# Mutations in a minibinder against the chemotaxis protein CheY

A loop tryptophan, surrounded by side chains from two binder helices, was the most distinctive residue of the site on the target, the chemotaxis protein CheY from Chitinivibrionales. All structures and changes in binding described here were predicted by computation, and none was measured.

Target sequence: MAYTILIADDSEVIRGSLERTIGMTRLPVKHIISVEDGAQALKVLQEQWVDILFTDIHMPNMNGVELITRMHESSDLAQIPAAVISSEASQKRIDQLTALGVCGYIKKPFTPEKIRALILTTLGGWDEAE

Starting minibinder, 77 residues: RRYELFKLFSKKEQEKFVKLVKEMDEKDESRAEIYKKLEEFVKNSSAKVLAKAVEEAKKKGDHSDLHMLYMVGKALN

The predicted pose of the binder on its target:
């Protein structure tokens, strides 16, 4: 199964770094789509099949918390796993996102090992192991 | 669990389903088109209980079963 991955982060440097890091996981990736804010991410999610979202919290126009909240409110988008990659680690924010069902929370800096583990934990269970 | 809905199809239907998913994935079909085609497949299948459940969920805008079926179909390709 080849994955379509969406990245939302307002930093071009971080978007580029995450794209390269995903490539280093050696996972079967079909598409990587990167956008600079939550509003653009929401539009992509509504129009294309995305297997997993990686989002920052702090973005202009629509931040990561607002994005995930909107996804949770939509029955179609609520099925799409969302992971947060952020320099923030406040327990209040982590609790809020956990209540919205995020599949993971990675504190920057990210590594190929952490990204690979999160993707496999989230999406790798679709084999017939059970 | 994840495969429980898929296993409601006959074996012949399972083969057709996997091919349908492969084609949609290769064409990068939109999410709306995927749900439409999967709904049609389920409605025309022998899985009558699943067809009824999908139709009732659609009235509420709930495509979670179709999402799960699509993920299974991709995983089997």
């Amino acid at each position: 199964m080849a994955y379509t991955i969406l990245i939302a982060d307002d930093s071009e440097v971080i978007r580029g770094s995450l794209e390269r890091t995903i490539g280093m996981t050696r996972l079967p990736v079909k598409h990587i789509i990167s956008v600079e804010d939550g509003a653009q991410a929401l539009k992509v999610l509504q129009e294309q099949w995305v297997d997993i979202l990686f989002t920052d919290i702090h973005m202009p126009n629509m931040n990561g918390v607002e994005l995930i909240t909107r996804m949770h409110e939509s029955s179609d988008l609520a099925q799409i796993p969302a992971a947060v990659i952020s320099s923030e680690a406040s327990q209040k924010r982590i609790d809020q996102l956990t209540a919205l069902g995020v599949c993971g929370y990675i504190k920057k800096p990210f590594t190929p090992e952490k990204i690979r583990a999160l993707i496999l934990t989230t999406l790798g269970g679709w084999d017939e192991a059970e | 669990r994840r495969y429980e809905l898929f296993k409601l199809f006959s074996k012949k239907e399972q083969e057709k389903f996997v091919k349908l998913v492969k084609e949609m994935d290769e064409k990068d079909e939109s999410r709306a088109e995927i749900y439409k085609k999967l709904e049609e497949f389920v409605k025309n299948s022998s899985a009558k209980v699943l067809a009824k459940a999908v139709e009732e969920a659609k009235k509420k805008g709930d495509h979670s079963d179709l999402h799960m079926l699509y993920m299974v179909g991709k995983a089997l390709n």

That tryptophan, target Trp49, initially lay against Arg31, Ile34 and Tyr35 of binder helix 3 and His67, Tyr70 and Met71 of helix 5. A second target tryptophan, Trp126, met helix 5 and the binder's N-terminus, while target Lys30, Asp51 and Asp76 offered polar contacts. Each candidate was made from, and compared with, the best design so far, called the template.

## 1. Candidate G61H

G61H was predicted to leave binding essentially unchanged. Binder Gly61, in a loop, had formed a backbone hydrogen bond to target Ser75, whereas histidine rested against that serine. One modest contact may have compensated for the other, and the template was kept.

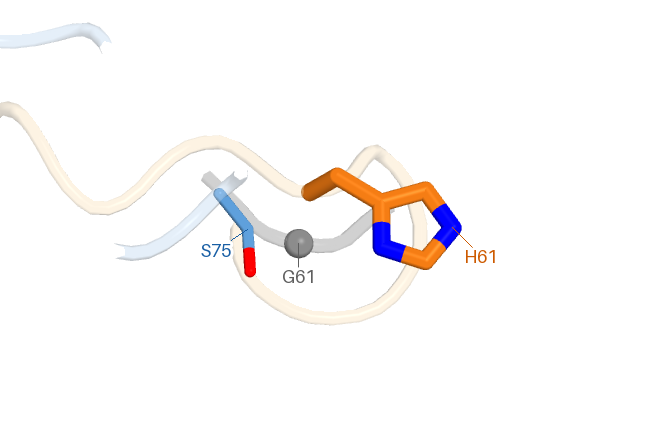
G61H beside target Ser75, with the old binder laid onto the new pose, the old residue in gray, the new one in orange and the target in blue. These views use one predicted model apiece and draw its polar contacts as dashes; the text goes by what most predictions agree on, which may be fewer bonds.

## 2. Candidate R2H/R31W

R2H/R31W was predicted to impair binding severely and was dropped. Binder Arg2 had contacted target Gly125 and Trp126, and Arg31 had lain against target Trp49 and Ile80. The candidate could not be placed reliably on CheY, so neither its contacts nor the responsible mutation could be identified.

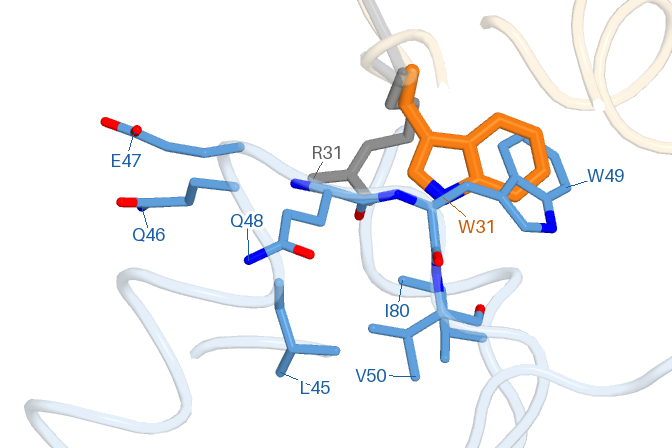
R31W laid onto the template's pose, with target residues including Trp49, Val50 and Ile80.

## 3. Candidate Y35K/K74Y

The Y35K/K74Y candidate was predicted to bind far more weakly. Binder Tyr35 had touched target Trp49 and Asp76, while Lys74 in helix 5 had met target Met1 and formed a salt bridge with Asp51. No dependable pose emerged, and the template stood. Losing the aromatic packing, the charge pair or both could have been responsible.

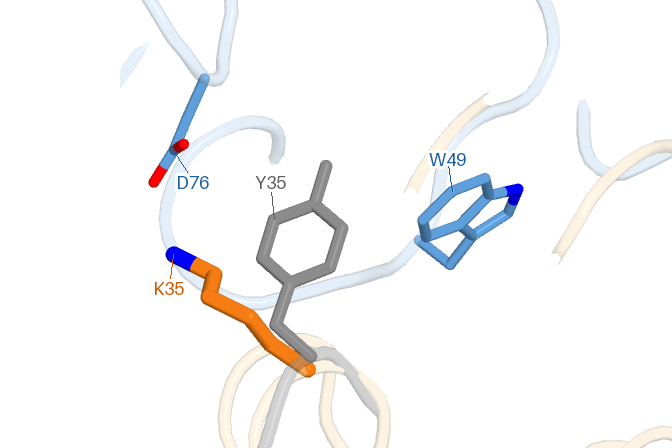
Y35K laid onto the template's pose, beside target Trp49 and Asp76.

## 4. Candidate H63Y/K74L

Together, H63Y/K74L were predicted to diminish binding greatly, and neither was retained. Binder His63, in helix 5, had hydrogen-bonded to target Asp76, and an uncharged leucine could not reproduce the Lys74 salt bridge to target Asp51. The new pose was too uncertain to interpret. Lys74 had now been replaced in two much weaker candidates, though never alone.

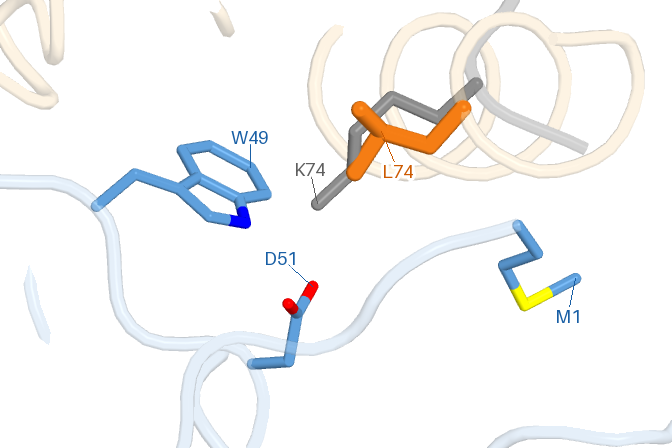
K74L with target Met1, Trp49 and Asp51.

## 5. Candidate Y3V/Y35L

Y3V/Y35L was predicted to impair binding sharply. Binder Tyr3, in helix 1, had hydrogen-bonded to the backbone of target Trp126, and Tyr35 had reached target Trp49 and Asp76. Neither replacement held a lasting contact, plausibly because both were shorter. Binder Arg31 gained a hydrogen bond to the target Asp76 backbone, but other packing was lost, and the pair was discarded.

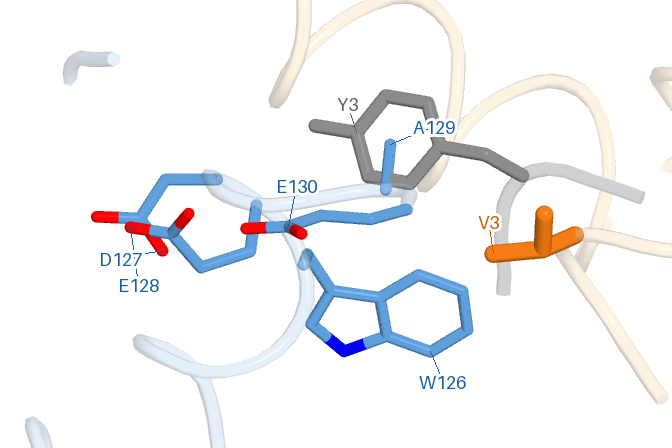
Y3V beside the target segment from Trp126 to Glu130.

## 6. Candidate M68L

With M68L, the binder was predicted to bind more weakly, so the template was kept. Met68 in helix 5 had leaned on target Trp126, and leucine did not, perhaps because its branched side chain lacked the reach. Binder Arg2 and Tyr3 also lost their hydrogen bonds to the target backbone at Gly125 and Trp126, although Lys74 gained one at target Ala2.

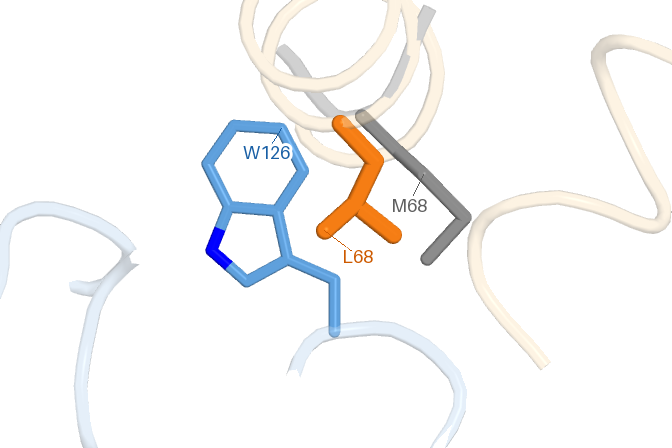
M68L beside target Trp126.

## 7. Candidate D28H/A75V

D28H/A75V was predicted to diminish binding and was set aside. Asp28, in a binder loop, had formed a salt bridge with target Lys30 and a hydrogen bond to His31, whereas histidine only grazed target Lys30 and Gln48. In helix 5, Val75 kept alanine's contact with target Trp126 and added Met1 and Asp127. The polar losses may have outweighed this extra packing.

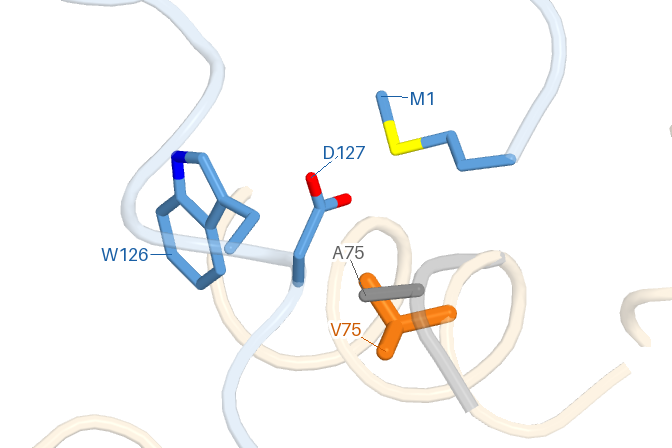
A75V with target Met1, Trp126 and Asp127.

## 8. Candidate H63K

H63K was predicted to improve binding, and this candidate became the template. Where binder His63 had offered target Asp76 a hydrogen bond, lysine formed a salt bridge and also lay against target Ser75. A flexible, positively charged side chain probably suited this acidic loop better than a largely neutral histidine.

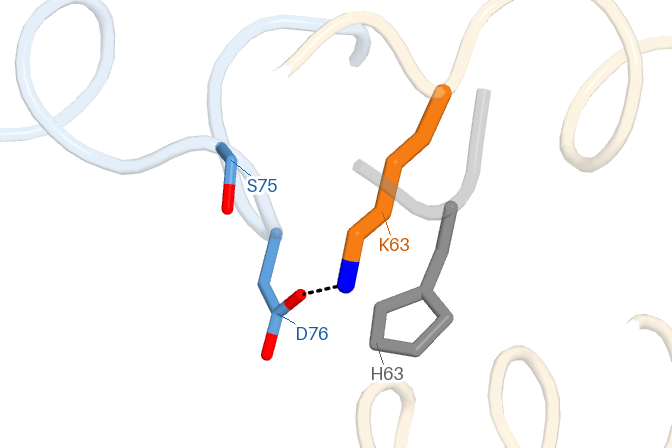
H63K with target Ser75 and Asp76.

## 9. Candidate M71Q

The M71Q candidate was predicted to bind more weakly and was not adopted. Binder Met71 had spanned target Met1, Trp49 and Trp126. Glutamine, similar in length but polar, lost Trp49, while binder Met68 lost target Trp126 and the N-terminal contacts shifted. In this template, methionine appeared better able to link the two tryptophans.

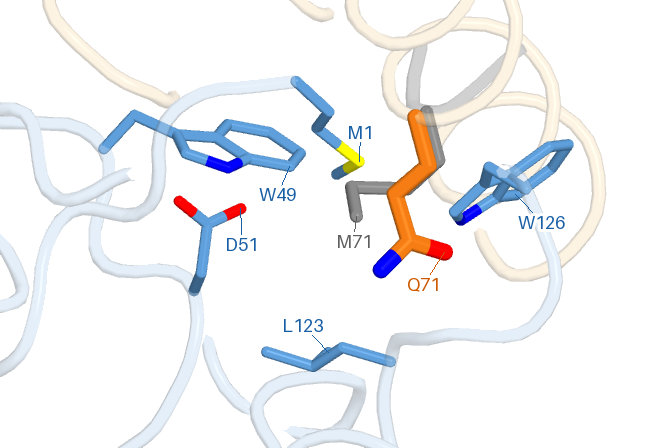
M71Q among target Met1, Trp49, Asp51, Leu123 and Trp126.

## 10. Candidate H67Y/M71Q

H67Y/M71Q was predicted to impair binding, leaving the template unchanged. Binder Tyr67 preserved histidine's contacts with target Trp49 and Gln79, but Gln71 retained only target Trp126. Binder Tyr35 gained a hydrogen bond to target Gln79 as Tyr3 lost its bond to the Trp126 backbone. The larger ring evidently did not make up for the glutamine.

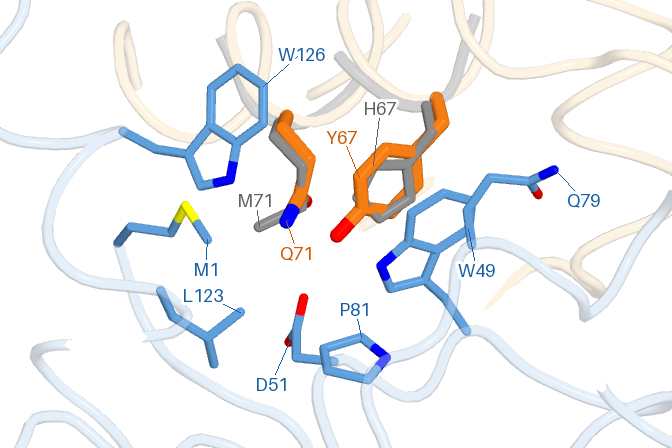
H67Y/M71Q with target residues including Trp49, Gln79 and Trp126.

## 11. Candidate R31M/H67F

R31M/H67F was predicted to diminish binding drastically and was discarded. In the current template, binder Arg31 touched target Trp49, Asp76 and Ile80 and hydrogen-bonded to the Val50 backbone, while His67 met target Trp49 and Gln79. Both mutations removed polar groups, which may have mattered, but no trustworthy pose was available to show how.

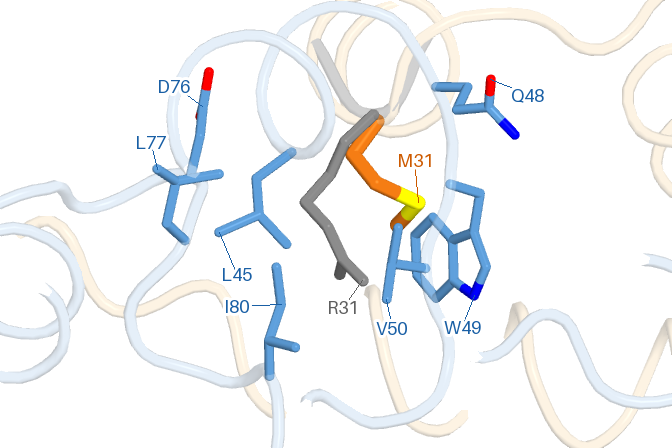
R31M laid onto the template's pose, with target residues including Trp49, Val50, Asp76 and Ile80.

## 12. Candidate F17L/M71Q

Carrying F17L/M71Q, the binder was predicted to bind more weakly, and the template stood. Position 17, in helix 2, made no persistent target contact with either side chain. Binder Gln71 again kept target Trp126 without Met1 or Trp49, and Arg2 lost its hold on target Gly125. The outcome resembled that of M71Q alone.

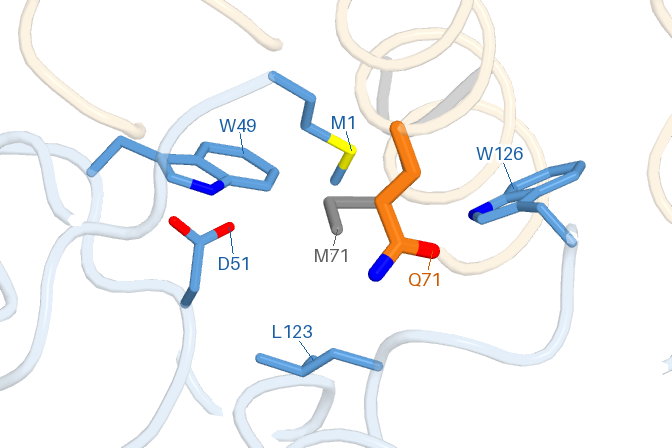
M71Q with target residues including Met1, Trp49 and Trp126.

## 13. Candidate R31N/M71Q

R31N/M71Q was predicted to boost binding, and both mutations entered the template. Binder Asn31 stayed against target Trp49 and hydrogen-bonded to the backbone of Asp76 instead of Val50. Gln71 only brushed target Trp49 and Leu123, and binder Arg2 and Tyr3 lost hydrogen bonds, but binder Glu29 gained a backbone-to-backbone bond with target Trp49.

Because M71Q alone had been unfavorable, the gain pointed to R31N, at least alongside Gln71. The shorter side chain may have let the neighboring binder loop settle against the target.

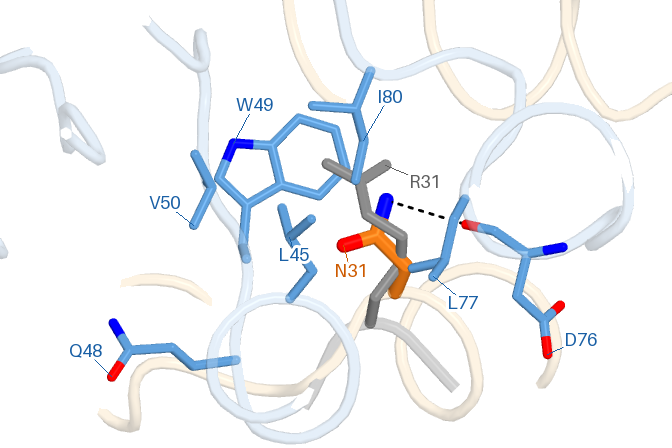
R31N with target residues including Trp49, Val50, Asp76 and Ile80.

## 14. Candidate Y35L

On its own, Y35L was predicted to impair binding severely, so tyrosine was retained. Binder Tyr35 had rested on target Asp76 in this template, and with leucine the complex had no reliable arrangement. This isolated position 35 as important, possibly for the reach of its ring or for its hydroxyl.

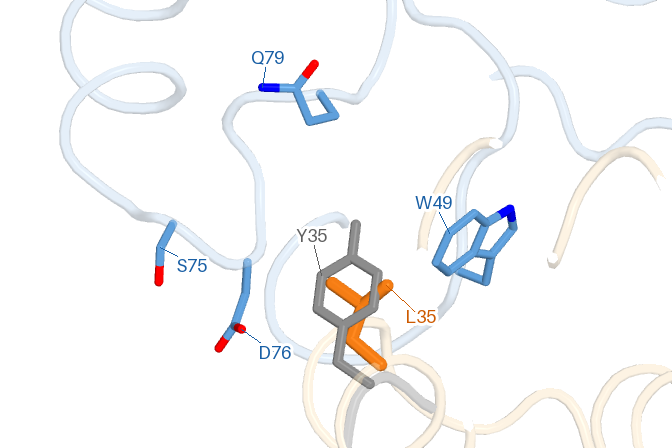
Y35L with target Trp49, Ser75, Asp76 and Gln79.

## 15. Candidate Y3H

Predicted binding was about the same with Y3H, which was not carried forward. Neither tyrosine nor histidine at this binder position engaged the target consistently, which may explain the tolerance. New contacts elsewhere, including a hydrogen bond from binder Gln71 to target Trp126, brought no clear benefit.

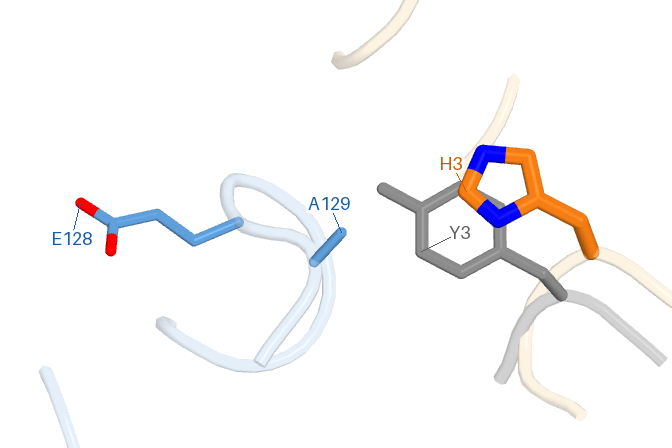
Y3H near target Glu128 and Ala129.

## 16. Candidate Y70F/N77Q

The Y70F/N77Q candidate was predicted to bind more tightly and became the template. Binder Phe70 lay against target Trp49 as tyrosine had, and the C-terminal residue 77 had no stable target contact before or after. Binder Arg2 gained a hydrogen bond to the target Gly124 backbone, while Asn31 lost its bond to target Asp76. A less polar ring may have suited Trp49, but the mutations were not tested separately.

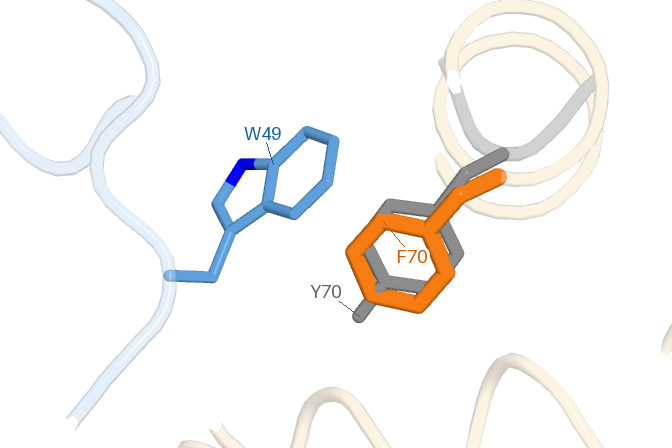
Y70F beside target Trp49.

## 17. Candidate G61S/S64V

G61S/S64V was predicted to diminish binding greatly and was dropped. Binder Ser61 lost glycine's faint contact with target Ser75, and Val64 in helix 5 skimmed target Gln79 just as serine had. Farther away, contacts rearranged, and binder Asp28 lost its hydrogen bond to target His31. The local changes did not explain so large an effect.

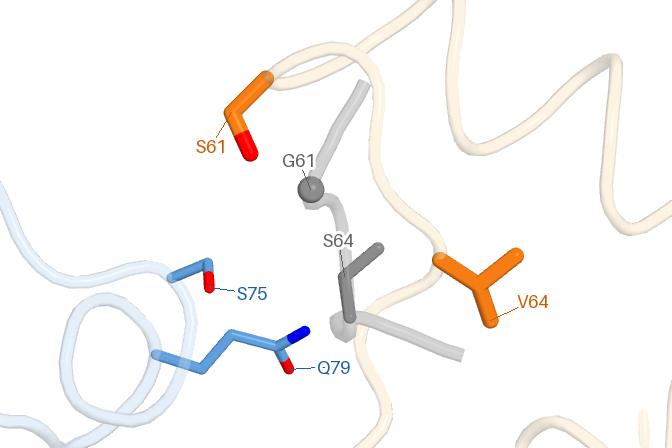
G61S/S64V with target Ser75 and Gln79.

## 18. Candidate G61F

With G61F, the binder was predicted to bind far more weakly, and the template was kept. Phenylalanine lost the marginal contact with target Ser75, to which binder Lys63 now hydrogen-bonded. These contacts did not account for the result, nor would a strict need for glycine, since histidine had been tolerated in the starting design.

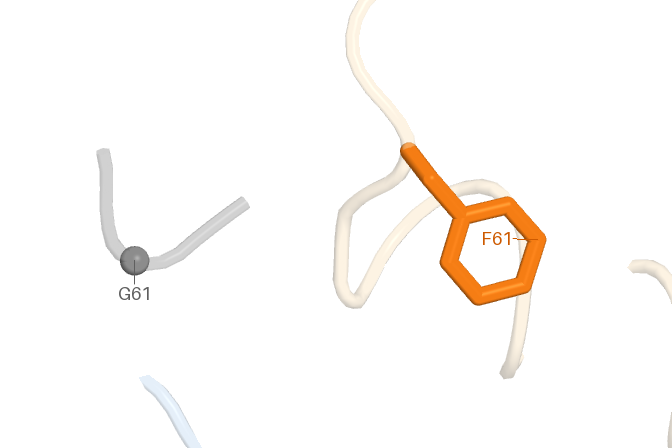
G61F with the old binder laid onto the new pose and no target residue close enough to be drawn.

## The final design and the preferences of the site

The best design was candidate 16, which carried R31N/H63K/Y70F/M71Q/N77Q. It was predicted to bind far more tightly than the starting design, and its interface was modelled with confidence.

Final sequence: RRYELFKLFSKKEQEKFVKLVKEMDEKDESNAEIYKKLEEFVKNSSAKVLAKAVEEAKKKGDKSDLHMLFQVGKALQ

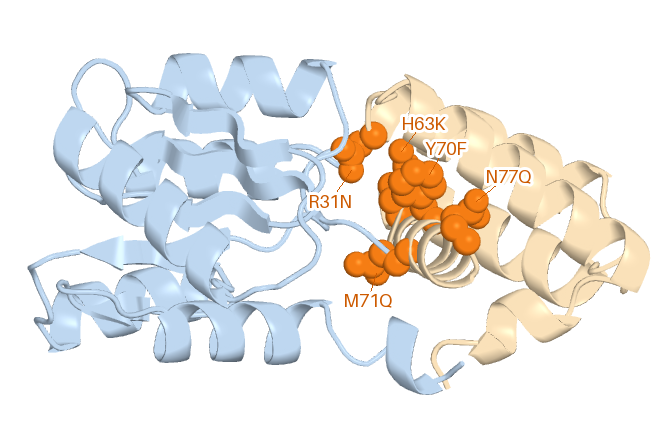
The final complex, with the target in pale blue, the binder in pale orange and side chains that differ from the start as orange spheres.

The predictions favored a binder that enclosed target Trp49, here with Asn31, Ile34, His67, Phe70 and Gln71 and a backbone hydrogen bond from Glu29. Target Trp126 was covered by binder Arg2, Tyr3, Gln71, Val72 and Ala75. At target Asp76, single mutations supported a positively charged lysine at binder position 63 and tyrosine over leucine at 35. A short, polar asparagine was favored at 31, and glutamine at 71 fared well only in its company.

The predictions also favored keeping binder Asp28 opposite target Lys30 and binder Lys74 opposite target Asp51, although that evidence came from paired mutations. They argued against leucine at binder positions 35 and 68, phenylalanine at 61 and, less directly, large hydrophobic side chains at 31.